A binder to the Halomonas phosphohistidine phosphatase faces a mixed chemical problem: the site combines hydrophobic side chains on a helix with loops rich in charged and polar groups. Covering the former sheds water favorably, while covering the latter is costly unless the binder replaces the interactions that water provided.

Target sequence: MPRELLLLRHGKSDWSKPVCDMARPLKQRGKRGSRRMGAWLAREGRVPERILTSPAERARATAETCAKAMGLARDAVVIEASLYEAGPEALVQAVACCPAAVSRLMVVGHNPGLEALLVWLLPESPPVPDDGKLLPTASLARLTLDGPWSSLGAGKARLVEIQRVRELPADLP

Starting nanobody: EVQLVESGGGLVQTGDSLRLSCAASGSAFALGRPAWFRQAPGKQRELVARVISEDIFLYADFAKVRFTISRDTAKQTVYLQMSSLRPEDTAVYYCAVDKYDDLYWGQGTQVTVSS

Co-folded model of the target and the binder:
Amino acid sequence: MPRELLLLRHGKSDWSKPVCDMARPLKQRGKRGSRRMGAWLAREGRVPERILTSPAERARATAETCAKAMGLARDAVVIEASLYEAGPEALVQAVACCPAAVSRLMVVGHNPGLEALLVWLLPESPPVPDDGKLLPTASLARLTLDGPWSSLGAGKARLVEIQRVRELPADLP
Amino acid sequence: EVQLVESGGGLVQTGDSLRLSCAASGSAFALGRPAWFRQAPGKQRELVARVISEDIFLYADFAKVRFTISRDTAKQTVYLQMSSLRPEDTAVYYCAVDKYDDLYWGQGTQVTVSS
């Protein structure tokens, strides 16, 4: 069975608070979007066995909210310090270190690193909607890999879908 | 405040090359990610090319072979080198920058490719 990689950009952040970037929280809209994305993944049978998240509050909250909506155990969410505003190299290293037994991995992180990783992994440019945004906040890219996590490389993945939170079915809880 | 000014458009013939330039105010291209879009008459605006990171770029299928985006961060300028132009490349070309999920647009420059 091919391995699946889910790239989830954190939800909409609250810029109204005078906090450092690491502590910047999600807006309520961002939290709701995270829950709806998790519920959608559960309904579609695409629940990851492990979630790696940046330690930034907005990313961790996205990951935890999504995991709760999917019914995942708390320990399925692993905070990975190297993912905070990571470039593609650090993201590749984190994914490459995923245990072989994991067949579906989610990474919750930040742009531009997530978009850069997505483009780098694909043999062809992904389709881009009219607004020119590849992976806006709370959007998820689902990719398949034919090899082990450690063999992750340029053009080695196939894009299955990109799901934006605003395009999720209205009947999600 | 982001201001983007495109230049270099014009009337050219099929097969010609053309280089578009976009000058940005302040540190727009140091703080954001530049892109080029185009809009042909009666069509929706579409991505041409986008800087994702220093070494990673996103191109539309029609642009992959014939167009190259580049930037000079010191000059706050982004370029689109277009080669082997075809009549279907006729459009208004817009410079854009992506800053924190907000897309900021230039006024556009007309490129017309005659048969």

Every effect on binding described here, like every structure, comes from computation rather than experiment. Each mutant is compared with the parent sequence, meaning the best design so far, and only improvements are carried forward. Mutations are always in the binder, whose numbering is sequential rather than an antibody scheme.

## Mutant 1: I56Y and L58P

Q: In the binder's CDR2 loop, Ile56 rests on the target's Ala116, Val119 and Trp120, and Leu58 on its Pro126 and Val128. Does I56Y with L58P improve affinity?

A: No, predicted affinity is poorer. No reliable pose emerges, but tyrosine may crowd the helix, or proline may distort the binder's backbone.

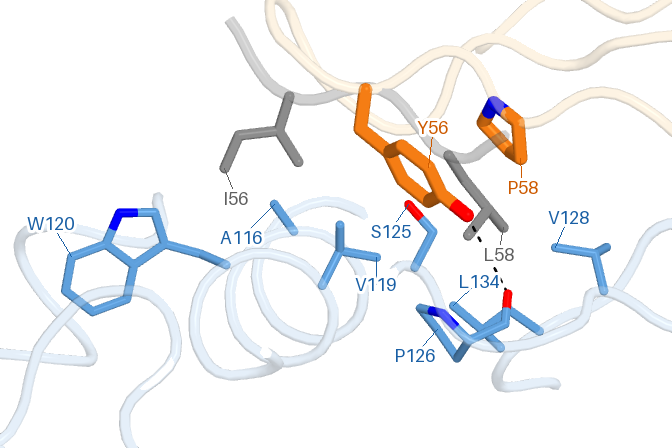
I56Y and L58P near target Val119, Trp120 and Val128, with old side chains gray, new ones orange and target residues blue. Throughout, dashed lines are the polar contacts of just the one model drawn; the text goes by what most predictions agree on, which may be fewer bonds.

## Mutant 2: R33G and D101K

Q: Binder Arg33 touches target Pro112, while Asp101 forms a salt bridge with target Arg9 and a backbone hydrogen bond to Lys133. Is the R33G, D101K mutant a worse binder?

A: Yes, it is predicted to be far worse. Its placement is uncertain. Glycine removes a side chain, and lysine plausibly repels Arg9.

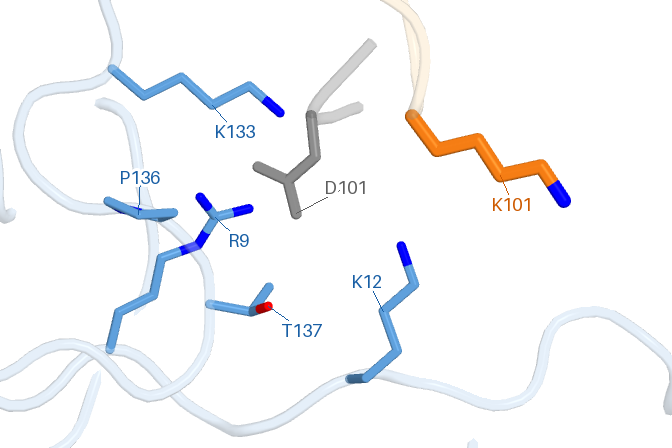
D101K overlaid on the parent's pose, near target Arg9, Lys12 and Lys133.

## Mutant 3: I52F and D101Y

Q: Binder Ile52 lies against target Glu115 and Ala116, and Asp101 pairs with target Arg9. Do I52F and D101Y tighten or loosen binding?

A: They loosen predicted binding greatly. There is no dependable structure, though added bulk and the lost charge are both suspects.

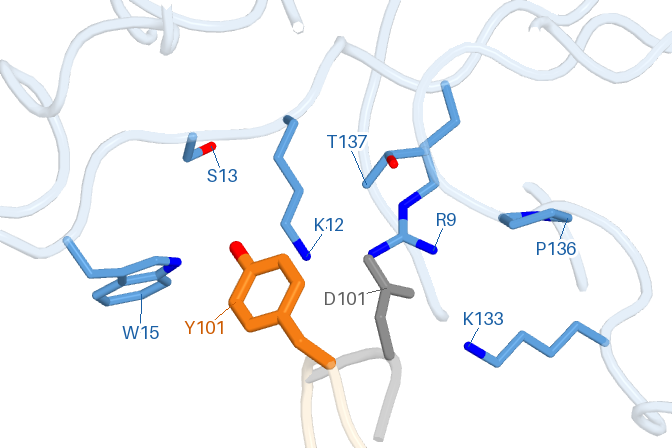
D101Y overlaid on the parent's pose, near target Arg9, Trp15 and Lys133.

## Mutant 4: I52V and D101S

Q: I52V and D101S shrink those same side chains, facing the target's helix and Arg9. Better, worse or a tie?

A: Far worse, by prediction, and the pose is unresolved. Serine cannot form a salt bridge, and valine might pack less fully.

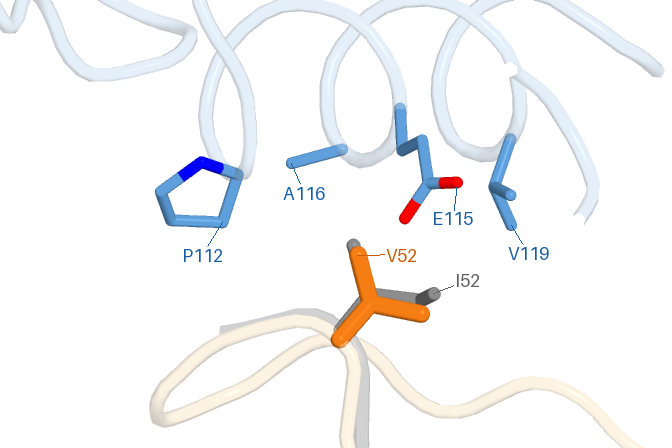
I52V beside target Glu115 and Ala116.

## Mutant 5: I52V and Y59F

Q: I52V now accompanies Y59F, at a tyrosine that grazes target Ser125. If only gains in binding count, does this pair qualify?

A: It doesn't; computed binding is about level. Valine still meets target Glu115 and Ala116, and phenylalanine still grazes Ser125. This suggests D101S drove the previous loss.

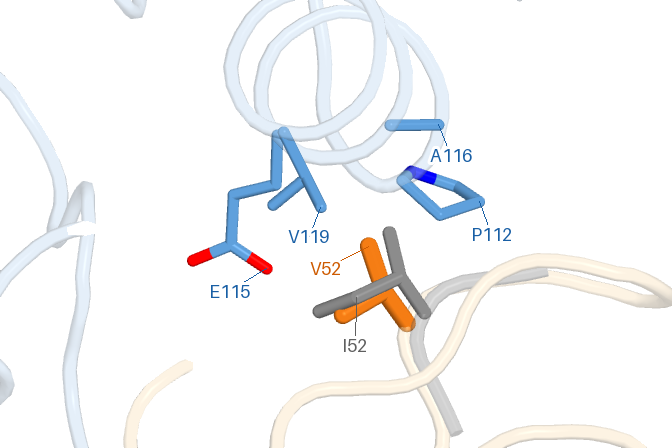
I52V with target Pro112, Glu115, Ala116 and Val119.

## Mutant 6: R50H and I52Y

Q: Binder Arg50 hydrogen bonds to the backbone of target Gly132, and Ile52 contacts the target's helix. Do R50H and I52Y raise affinity?

A: No, modelled affinity falls, and no trustworthy pose results. Histidine may not reach Gly132, or tyrosine may be too large.

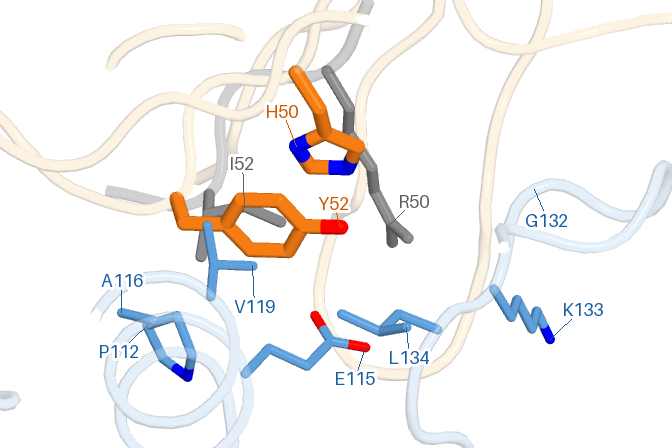
R50H and I52Y near target Glu115, Ala116 and Gly132.

## Mutant 7: I52L and D101E

Q: I52L reshapes the side chain on target Glu115 and Ala116, and D101E lengthens the acid paired with target Arg9. Is this mutant worse?

A: No, it is predicted to bind better and becomes the parent sequence. Leu52 also reaches target Val119. Glu101 leaves Arg9 for a salt bridge and backbone hydrogen bond with target Lys12, hydrogen bonds to Ser13, and lies against Trp15 and Thr137. Extra reach at either position could explain the gain.

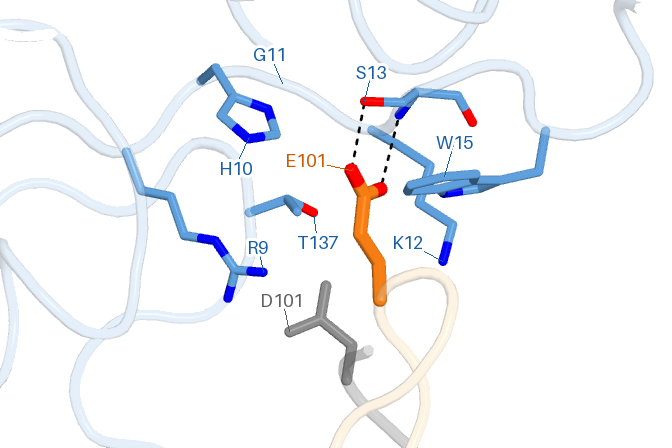
D101E among target Arg9, Lys12, Ser13, Trp15 and Thr137.

## Mutant 8: D55T and L103D

Q: Binder Asp55 has no lasting target contact, while Leu103 leans on target Lys133. Do D55T and L103D make binding tighter or looser?

A: Tighter, in the model, so both carry forward. Thr55 makes no stable contact either, but Asp103 forms a salt bridge with Lys133. That pairing is the likelier cause, though it is not tested alone.

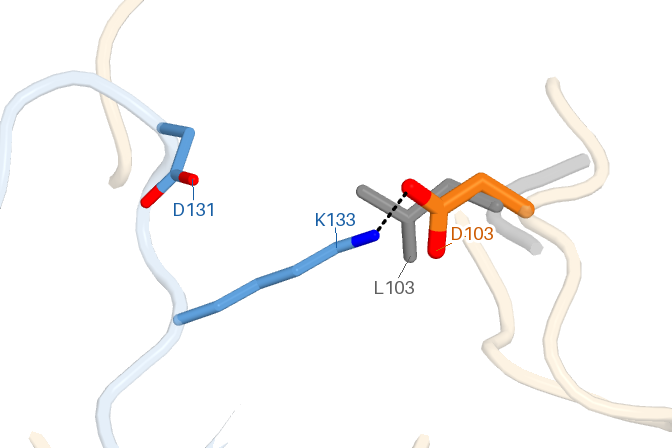
L103D beside target Asp131 and Lys133.

## Mutant 9: R33K and Y100K

Q: Binder Arg33 now bridges to target Glu115 and touches Asn111 and Pro112, near the like-charged Arg9. Binder Tyr100 meets target Trp15 through packing and a backbone hydrogen bond. Is R33K with Y100K better, worse or tied?

A: Much worse, as computed. Lys33 keeps Glu115 and Pro112 but loses Asn111, while Lys100 retains the Trp15 contacts. Binder Ser53 leaves target Pro88, and binder Phe37 gains target Asp131. These modest shifts do not fully explain the drop.

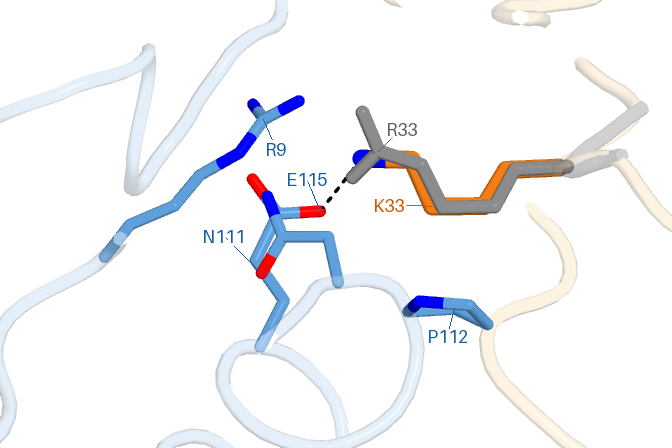
R33K near target Arg9, Asn111, Pro112 and Glu115.

## Mutant 10: I56R and Y59R

Q: Binder Ile56 nestles among target Pro88, Ala116, Val119 and Trp120, and Tyr59 brushes target Val128. Do I56R and Y59R qualify as an improvement?

A: They don't; predicted binding drops sharply. The pose is uncertain, but placing a charge in that hydrophobic patch is probably costly.

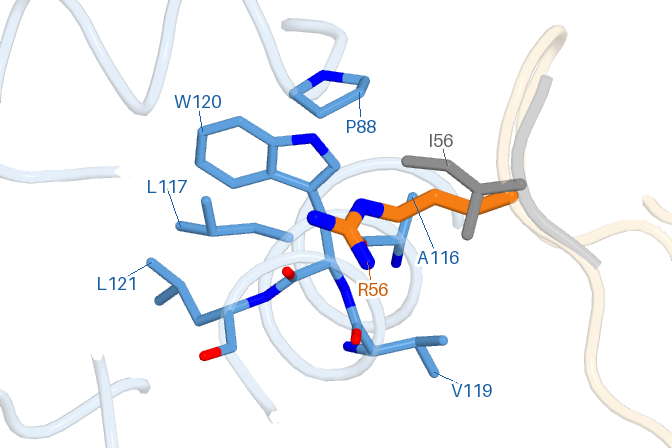
I56R overlaid on the parent's pose, near target Pro88, Val119 and Trp120.

## Mutant 11: R33K and D103N

Q: Binder Arg33 and Asp103 form salt bridges with target Glu115 and Lys133, respectively. Does R33K with D103N give better affinity?

A: No, expected affinity is far poorer. Lys33 retains only Pro112, and Asn103 scarcely reaches Lys133, so lost charge pairing is a likely cause. Both R33K mutants fare badly, hinting that arginine's broad, flat tip matters.

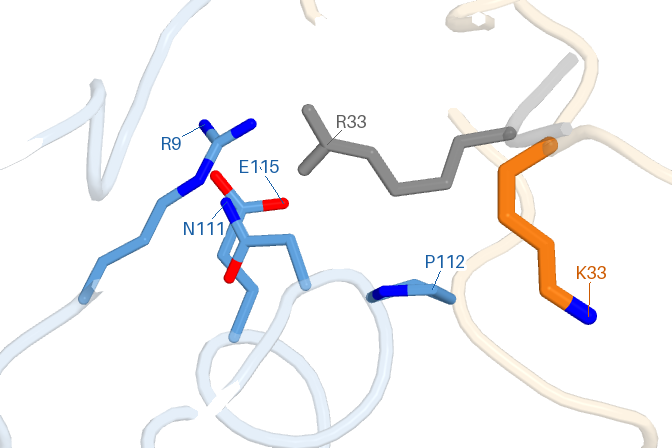
R33K beside target Asn111, Pro112 and Glu115.

## Mutant 12: I56V and E101D

Q: I56V trims the residue in the target's hydrophobic patch, and E101D shortens the acid against its Lys12, Ser13, Trp15 and Thr137. Is binding worse?

A: Yes, far worse in the prediction. Val56 loses target Pro88. Asp101 returns to target Arg9 and hydrogen bonds to Trp15, giving up Lys12, Ser13 and Thr137. A single carbon's length may matter at either site.

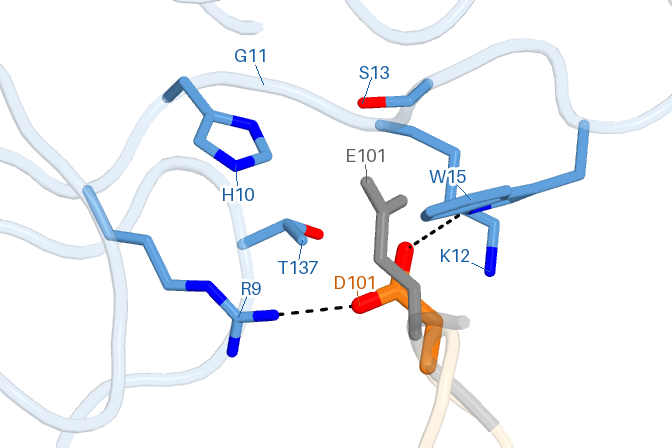
E101D among target Arg9, Lys12, Ser13 and Trp15.

## Mutant 13: L52R and E101D

Q: Binder Leu52 covers target Glu115, Ala116 and Val119, and Glu101 bonds to target Ser13. Does the L52R, E101D mutant hold more tightly or more loosely?

A: Much more loosely, the model predicts, with no settled pose. Arginine may suit the nonpolar contacts poorly despite nearby Glu115, and the shorter acid may add to the loss.

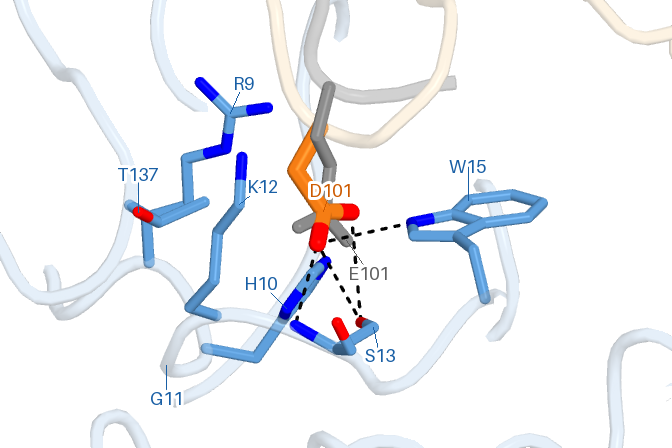
E101D near target Lys12, Ser13 and Thr137.

## Mutant 14: F29T and G32H

Q: In the binder's CDR1, neither Phe29 nor Gly32 touches the target consistently. Is F29T with G32H better, worse or a tie?

A: Better, by prediction, making this the parent sequence. Thr29 makes no lasting contact, and His32 only skims target Asn111 and Pro112, so the benefit may be indirect.

Elsewhere, binder Leu58 gains target Pro126, and binder Asp102 gains a salt bridge with target Lys133. Binder Tyr100 shifts its backbone hydrogen bond from target Trp15 to Lys12. Binder Glu101 and Arg50 lose their hydrogen bonds to target Lys12 and Gly132, respectively.

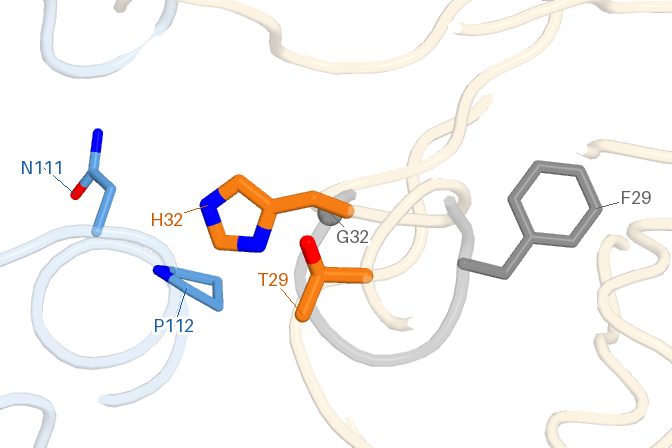
F29T and G32H with target Asn111 and Pro112.

## Mutant 15: E101D and D102R

Q: Binder Glu101 bonds to target Ser13, while Asp102 pairs with target Lys12 and Lys133. Do E101D and D102R earn a place by improving binding?

A: They don't; computed binding falls steeply. Asp101 again trades Ser13 for target Arg9, and Arg102 finds no stable partner, probably because the lysines repel it.

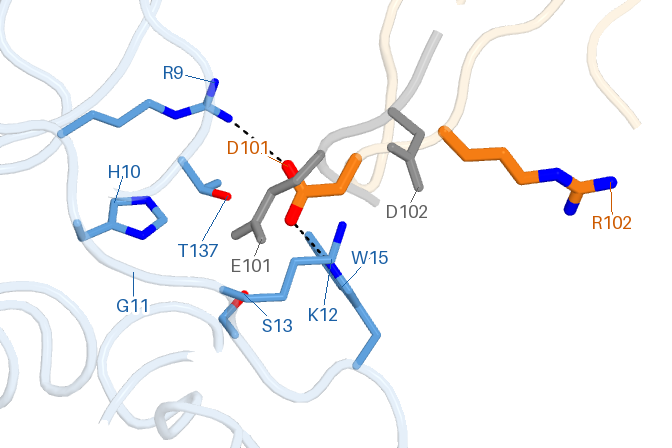
E101D and D102R near target Arg9, Lys12, Ser13 and Trp15.

## Mutant 16: H32I and E101K

Q: Binder His32 skims target Asn111 and Pro112, and Glu101 lies along the target's Lys12 loop. Do H32I and E101K improve affinity?

A: No, predicted affinity is much poorer. Ile32 has no lasting contact, Lys101 keeps only target Trp15, and binder Arg33 slips off target Asn111. A positive charge seems ill suited to this loop.

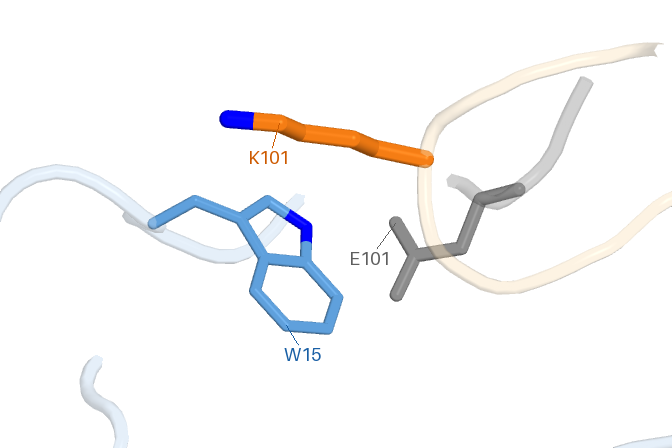
E101K beside target Trp15, with the parent overlaid on the mutant's pose.

## Mutant 17: L52N and E101L

Q: L52N puts a polar group where leucine meets target Ala116 and Val119, and E101L removes the acid at target Ser13. Is this mutant worse?

A: Yes, modelled binding is far worse. Its contacts cannot be assigned reliably, but both mutations appear to mismatch the local polarity.

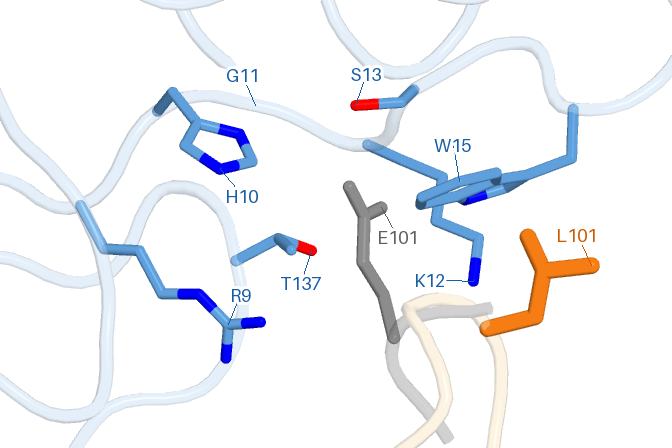
E101L overlaid on the parent's pose, near target Lys12, Ser13 and Trp15.

## Mutant 18: I56Y and E101W

Q: Binder Ile56 occupies the patch around target Trp120, and Glu101 engages target Ser13 and Trp15. Do I56Y and E101W tighten or loosen binding?

A: They loosen it greatly in the prediction, leaving no clear pose. The rings may be too bulky, and tryptophan cannot accept hydrogen bonds as a carboxylate does.

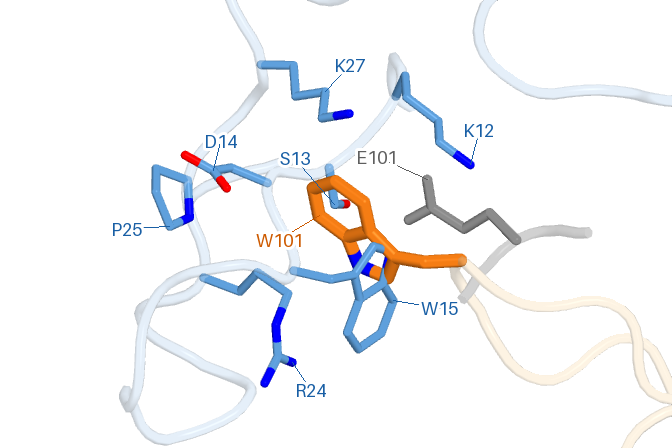
E101W overlaid on the parent's pose, near target Lys12, Ser13 and Trp15.

## What this target wants

The best design is mutant 14, predicted to bind far better than the start. It carries F29T, G32H, I52L, D55T, D101E and L103D.

Final sequence: EVQLVESGGGLVQTGDSLRLSCAASGSATALHRPAWFRQAPGKQRELVARVLSETIFLYADFAKVRFTISRDTAKQTVYLQMSSLRPEDTAVYYCAVDKYEDDYWGQGTQVTVSS

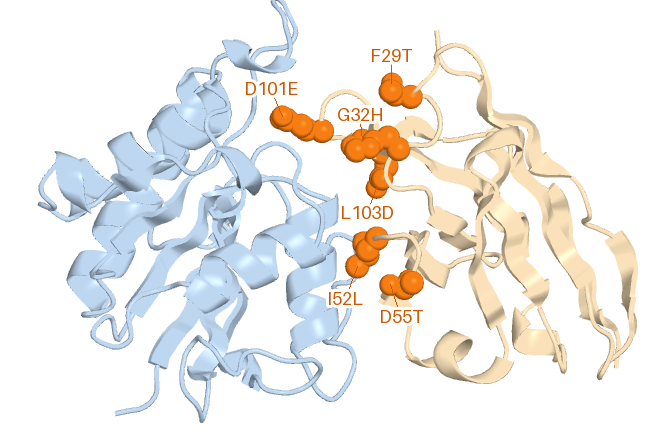
The final complex, with the target pale blue, the binder pale orange and the changed side chains as orange spheres.

The predictions favor an acidic CDR3. In the binder, Glu101 hydrogen bonds to target Ser13, Asp98 pairs with target Arg9, and Asp102 pairs with target Lys12 and Lys133, while Tyr100 rests on target Trp15. Binder Asp103 is retained, although its earlier salt bridge is not among the final contacts.

In CDR2, they favor medium aliphatic side chains: Leu52 and Ile56 against the target helix bearing Ala116 and Val119, and Leu58 against target Pro126, Val128 and Leu134. The binder's framework adds Phe37 and Leu47 around target Gly132, and in CDR1 arginine appears preferred at position 33, opposite target Glu115.

Because the mutations come in pairs, rules for single positions remain inferences. With that caveat, the predictions argue against shortening or neutralizing binder Glu101, placing positive charges at positions 100 to 102, or putting aromatic or charged side chains at 52 and 56.